Nanobody variants against a bacterial DUF2283 domain-containing protein

Target sequence: MRVRVDQQADAIYLDLTGEKIESSEEVADGTILDYDRKSNMVGIEILDASKKTGEINTLQQMSLDVATFS

Starting nanobody, numbered sequentially along the chain: EVQLVESGGGLVQPGGSLRLSCAASGFTFSNYRMSWVRQAPGKGLEWIGRILTKDSKVYNPSLESLVTISRDNSKNTLYLQMNSLRAEDTATYYCARSLGGESGTVEGLDYWGQGTTVTVSS

Folding the sequences together gives this model.
């Protein structure tokens, strides 16, 4: 999975699988889901990211919490 | 076969306006994001903006005041309106199909037109 942040364009893209995009659906203004040929979701694009996350500069610091079971 | 054909380029005076068109065929146009990209003589590719499948748009911030991207899904046509043109806007303008959200980049563009040339000169 790859996260791309374009601070100049105020946009975030989540590349979930690296698979080829075959179709897309805009599920809300500025939010689009990408699908492969089998309708599996392969990407998410979020425009106007600062409006949805606060300031775009906060995305320079990301934390990833991974639950580990033992 | 995917085809993208730009038109509307030409000579325009500084301060003038121009609307470029991109005719799309060979795919379901309404299902894809579309981008405009330009290349000034002797320069690299500069991404202008992207329009999602409806009317939501993202622009290169340095160009946002000069350009408007629109689409007509019933005519399979992408448009670029340019206003207050300057000599530095002289370039070949390409329309391209966007695969995904590589905003500010050309890496997510899988099919390109041949380009239409805009010259801004007095």
């Amino acid at each position: 999975m790859r996260v791309r942040v374009d601070q100049q364009a105020d946009a975030i893209y989540l590349d979930l699988t690296g698979e080829k995009i075959e179709s897309s659906e805009e599920v809300a203004d500025g939010t689009i889901l990408d699908y492969d040929r089998k309708s599996n979701m392969v990407g998410i694009e979020i425009l106007d990211a600062s409006k949805k996350t606060g300031e775009i500069n906060t995305l320079q610091q990301m934390s990833l919490d991974v639950a580990t079971f033992s | 076969e995917v085809q993208l054909v730009e038109s509307g380029g030409g000579l325009v005076q500084p301060g003038g306006s121009l609307r470029l068109s991109c005719a799309a065929s060979g795919f379901t146009f309404s299902n894809y994001r579309m981008s405009w990209v330009r290349q000034a003589p002797g320069k690299g590719l500069e991404w202008i903006g992207r329009i999602l499948t409806k009317d939501s748009k993202v622009y290169n911030p340095s160009l946002e005041s000069l350009v408007t991207i629109s689409r007509d899904n019933s005519k399979n046509t992408l448009y670029l309106q340019m206003n207050s043109l300057r000599a530095e806007d002289t370039a070949t303008y390409y329309c391209a199909r966007s695969l995904g959200g590589e905003s500010g980049t050309v890496e997510g563009l899988d099919y390109w037109g041949q380009g239409t040339t805009v010259t801004v000169s007095s």

All structures and binding effects described here are computed predictions, and none has been measured.

1. S56R+S103Y is predicted to be tolerated, with no clear gain. Neither the starting nanobody nor this variant settles into a reliable pose, so there are no contacts by which to judge these CDR2 and CDR3 mutations. The start remains the parent sequence.

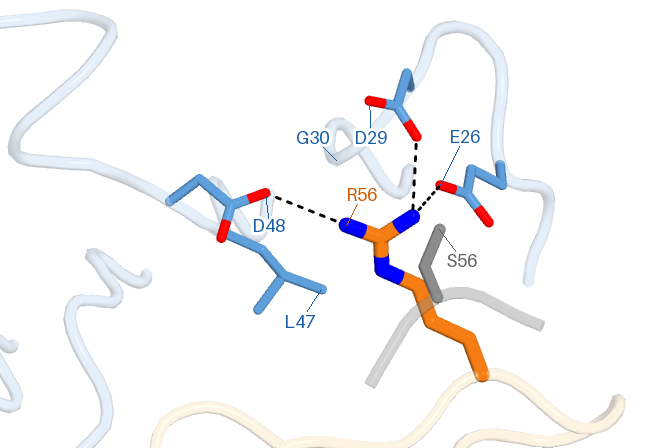
S56R near target E26, D29 and G30, with the old side chain gray, the new one orange and target residues blue. Dashes in these pictures mark polar contacts in a single prediction; the text counts only contacts that most of the models share.

2. L99Y, in CDR3, gives a poorer predicted binder and is dropped. The pose is uncertain with either leucine or the larger tyrosine, leaving the loss unexplained.

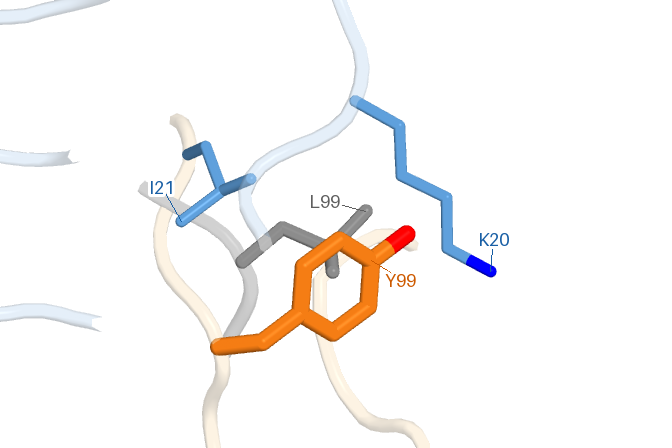
L99Y with target K20 and I21.

3. With R33K+G100A, predicted affinity decreases. Lysine keeps the CDR1 charge but offers fewer hydrogen bonds, and alanine restricts the CDR3 backbone. Without a dependable pose, neither can be blamed. The parent sequence stands.

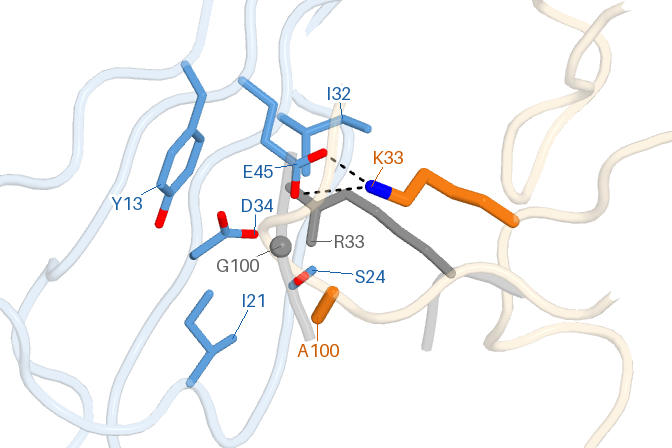
R33K+G100A near target S24, D34 and E45.

4. S56A+V58A is predicted to be damaging and is not kept. It removes a hydroxyl and some hydrophobic surface from CDR2, but the binding geometry is still too uncertain to show which matters.

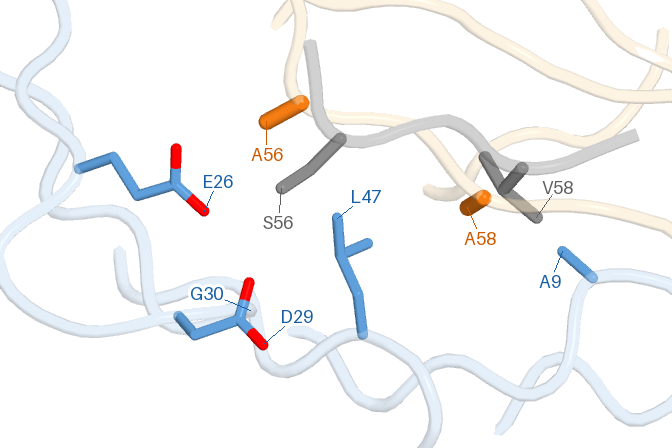
S56A+V58A with target A9, E26 and L47.

5. With L52A, the modelled interface improves greatly. The nanobody now takes a defined pose, in which A52 of CDR2 rests against target I32. Leucine probably crowds this spot, whereas a methyl group keeps a hydrophobic contact and lets the loop approach. L52A enters the parent sequence.

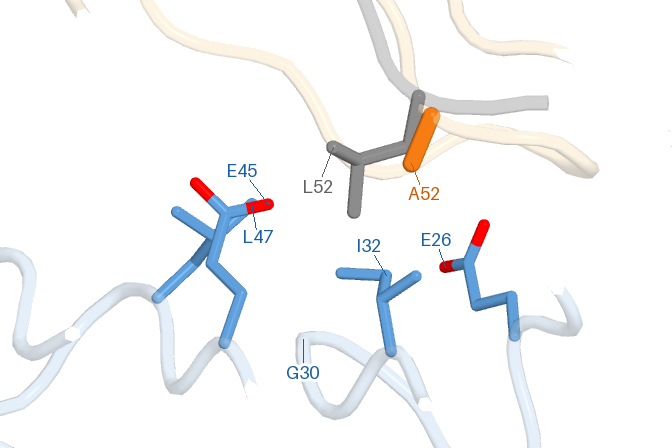
L52A among target E26, I32 and L47.

6. T53L+K54G is predicted to destabilize the complex. Both original side chains hydrogen-bond to the backbone of target E26, and neither replacement can, although L53 touches target S24, E25 and E26. Nanobody R33 gains contact with target I32, but N31 loses its hold on target S23 and S24, and the D55 backbone loses its bond to target E26. Extra packing seems a poor exchange for this polar network. Both mutations are discarded.

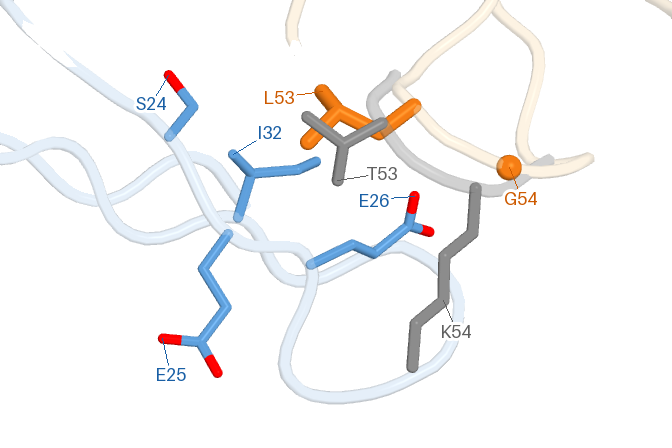
T53L+K54G beside target S24, E25 and E26.

7. S56Y+L99I is a far poorer predicted binder and is set aside. In the parent sequence, S56 hydrogen-bonds to target E26, D29 and the G30 backbone, while L99 only grazes target I21 and S24. The variant has no reliable pose. A bulky ring in serine's polar niche is the likelier cause, though L99I may contribute.

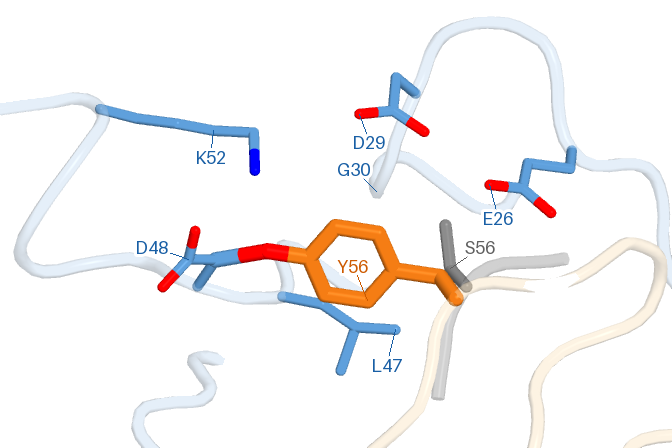
S56Y near target E26, D29 and G30.

8. The modelled interface deteriorates with N31T+K54G, so the parent sequence stays. T31 preserves the contact with target S23 and the main-chain pairing with target S24. G54 keeps only its backbone bond to target E26, and neighbouring T53 loses its equivalent bond. Nanobody D55 no longer sits close to the target's acidic groups, but this evidently does not compensate. K54G appears in variant 6 too, which suggests that lysine supports the loop, although it is not tested alone.

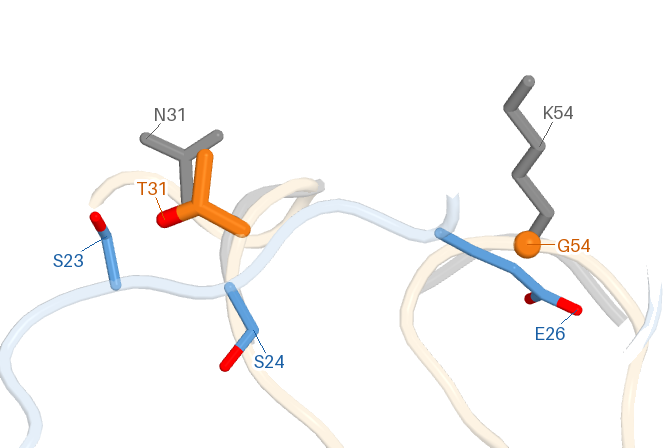
N31T+K54G with target S23, S24 and E26.

9. G101S leaves predicted affinity essentially unchanged. Glycine makes only slight contact with target E45, whereas serine lies against target Y13 and E45 and hydrogen-bonds to target R4. The added contacts bring no evident benefit, and glycine is retained.

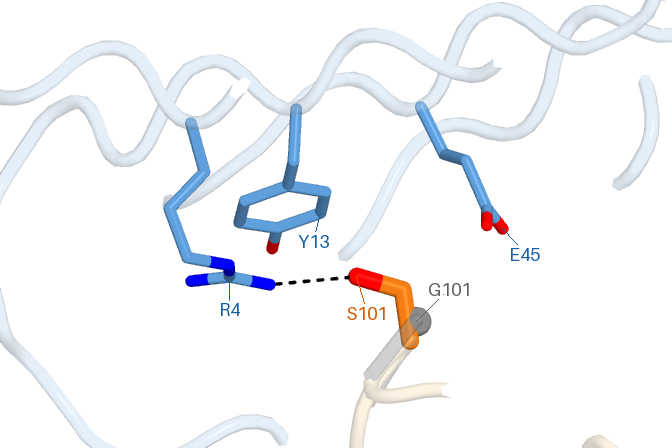
G101S beside target R4, Y13 and E45.

10. R33F+G101D is predicted to be severely damaging. R33 forms salt bridges with target D34 and E45 and a hydrogen bond with target S24, none of which phenylalanine can supply. Aspartate also adds negative charge at a position near target E45. Either could explain why the variant loses a defined pose on this acidic surface. Neither is kept.

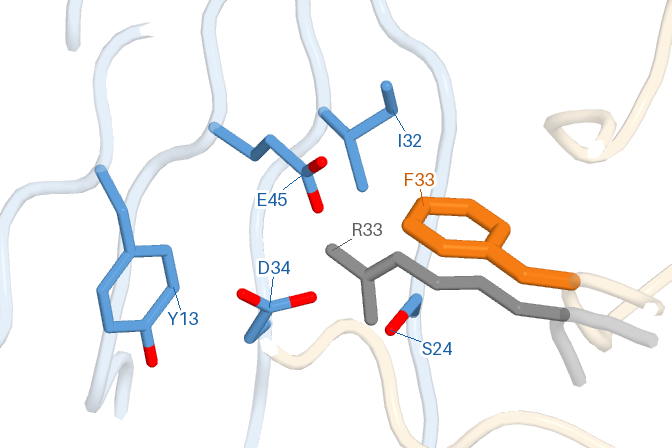
R33F among target S24, D34 and E45.

11. Predicted affinity decreases with T53V+D55R. R55 removes the like-charge pairing of D55 with target E26 and D29, but forms no salt bridge here. V53 contacts target S24, E25 and E26 while losing both of threonine's hydrogen bonds to E26. Valine is close to threonine in shape, so the missing hydroxyl is a plausible cause, in line with variant 6. The parent sequence is unchanged.

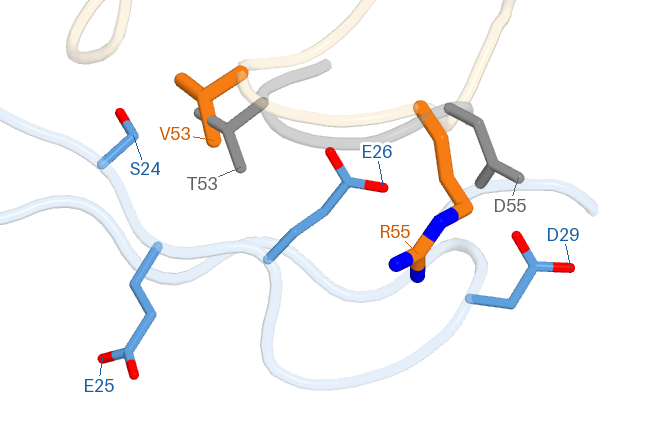
T53V+D55R near target S24, E26 and D29.

12. Y32F+D55R is predicted to stabilize the complex. F32 gives up tyrosine's hydrogen bond to the backbone of target E22 but still leans on that residue. With T53 intact, R55 keeps its backbone bond to target E26 and now lies against target D29, forming a salt bridge. Turning repulsion into attraction probably drives the gain, though a share for Y32F cannot be excluded. Both join the parent sequence.

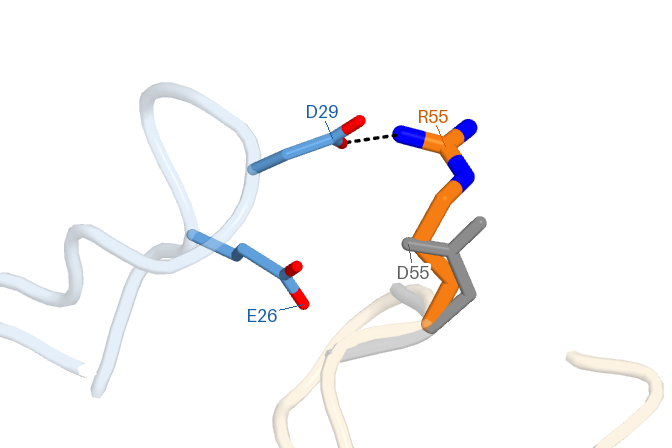
D55R with target E26 and D29.

13. S103H+G104F is predicted to be tolerated, without an advantage. S103 only brushes target D6 and A9, while H103 hydrogen-bonds to target D6 and E45 and contacts A9. F104 meets the target helix at Q8 and A9, where glycine has no lasting contact. These additions do not explain the flat outcome, and the pair is not carried forward.

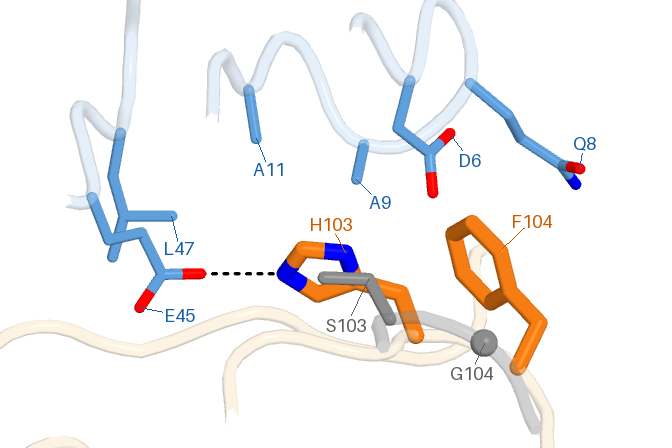
S103H+G104F near target D6, Q8, A9 and E45.

14. G101P+G104F is a better predicted binder and becomes the parent sequence. G101 scarcely reaches target R4, but proline sits against target Y13 and E45, and F104 again covers target Q8 and A9. Serine reaches the same Y13 and E45 without benefit in variant 9, so proline's rigidity or its combination with F104 may be what counts. Neither mutation is isolated.

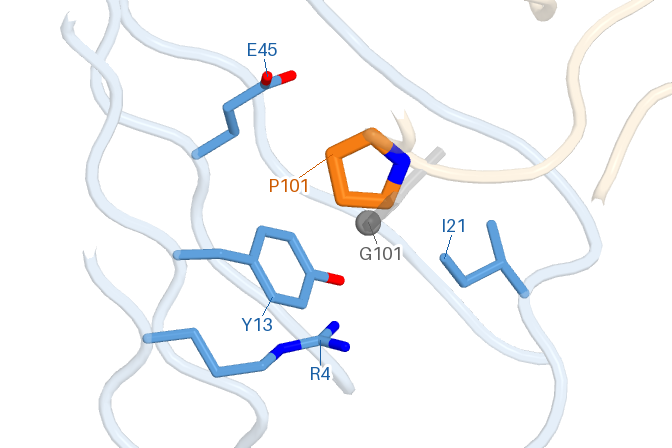
G101P beside target R4, Y13 and E45.

15. With F32R, the modelled interface is about as good as before. Arginine keeps the packing against target E22, adding a salt bridge and a hydrogen bond to its backbone. The cost of desolvating and ordering a long charged side chain may offset these. F32 stays.

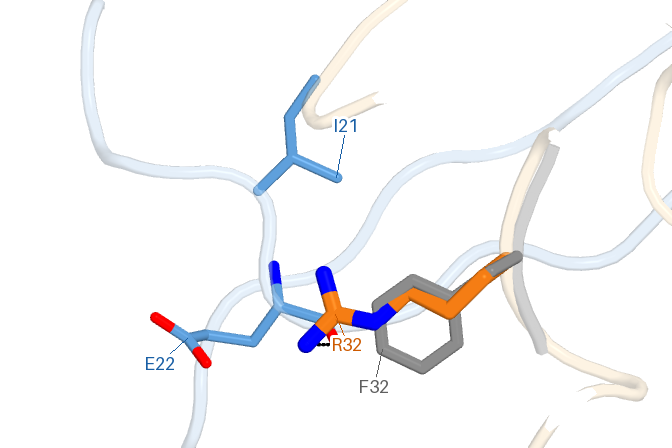
F32R with target I21 and E22.

16. A52S has little effect on predicted affinity and is not adopted. Serine keeps the contact with target I32 and adds a hydrogen bond to target E26. Nearby, nanobody T53 trades one bond to that glutamate for another, K54 gains one and R55 loses one. T53 also leaves target S24, while S56 reaches target L47. These shifts appear to cancel, consistent with small size being the main requirement at position 52.

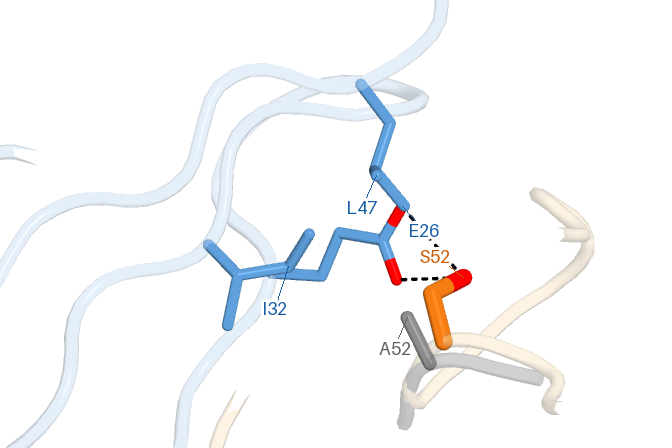
A52S among target E26, I32 and L47.

The best design is variant 14, which carries Y32F+L52A+D55R+G101P+G104F. It is a far better predicted binder than the start, with an interface modelled at moderate confidence.

Final sequence: EVQLVESGGGLVQPGGSLRLSCAASGFTFSNFRMSWVRQAPGKGLEWIGRIATKRSKVYNPSLESLVTISRDNSKNTLYLQMNSLRAEDTATYYCARSLGPESFTVEGLDYWGQGTTVTVSS

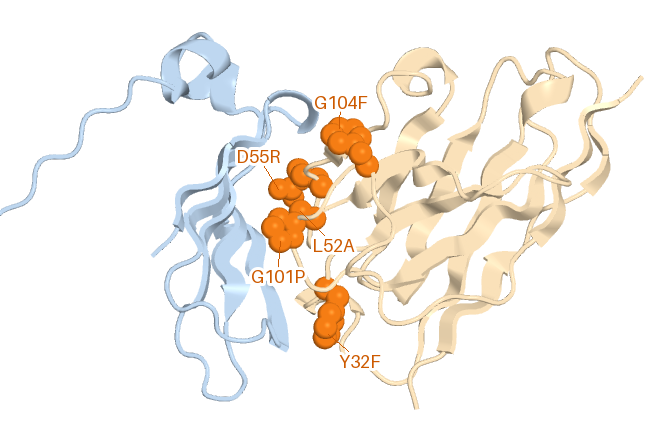
The whole final complex, with the target pale blue, the nanobody pale orange and side chains that differ from the start as orange spheres.

Against this target, the predictions favor a close-fitting CDR2 and positive charge facing the acidic surface. The clearest preference is a small residue at nanobody position 52, alanine or serine, against target I32. Around it, T53, K54 and S56 build a hydrogen-bond network centred on target E26. Arginines supply the salt bridges: R33 with target D34 and E45, R50 with target E45, and R55 with target D29.

In CDR1, N31 pairs with the backbone of target S24, and position 32 accepts phenylalanine or arginine against target E22. Nonpolar packing comes from V58 on target A9 and L47, and from the jointly favored P101 and F104, which meet target Y13 and E45, and Q8 and A9, respectively.

The predictions disfavor leucine at nanobody position 52. Paired mutations also argue, less directly, against a bulky residue at 56, loss of the hydroxyl at 53, glycine at 54, and removing positive or adding negative charge near target D34 and E45. Extra polar contacts from positions 32, 101 and 103 are not enough to raise predicted affinity.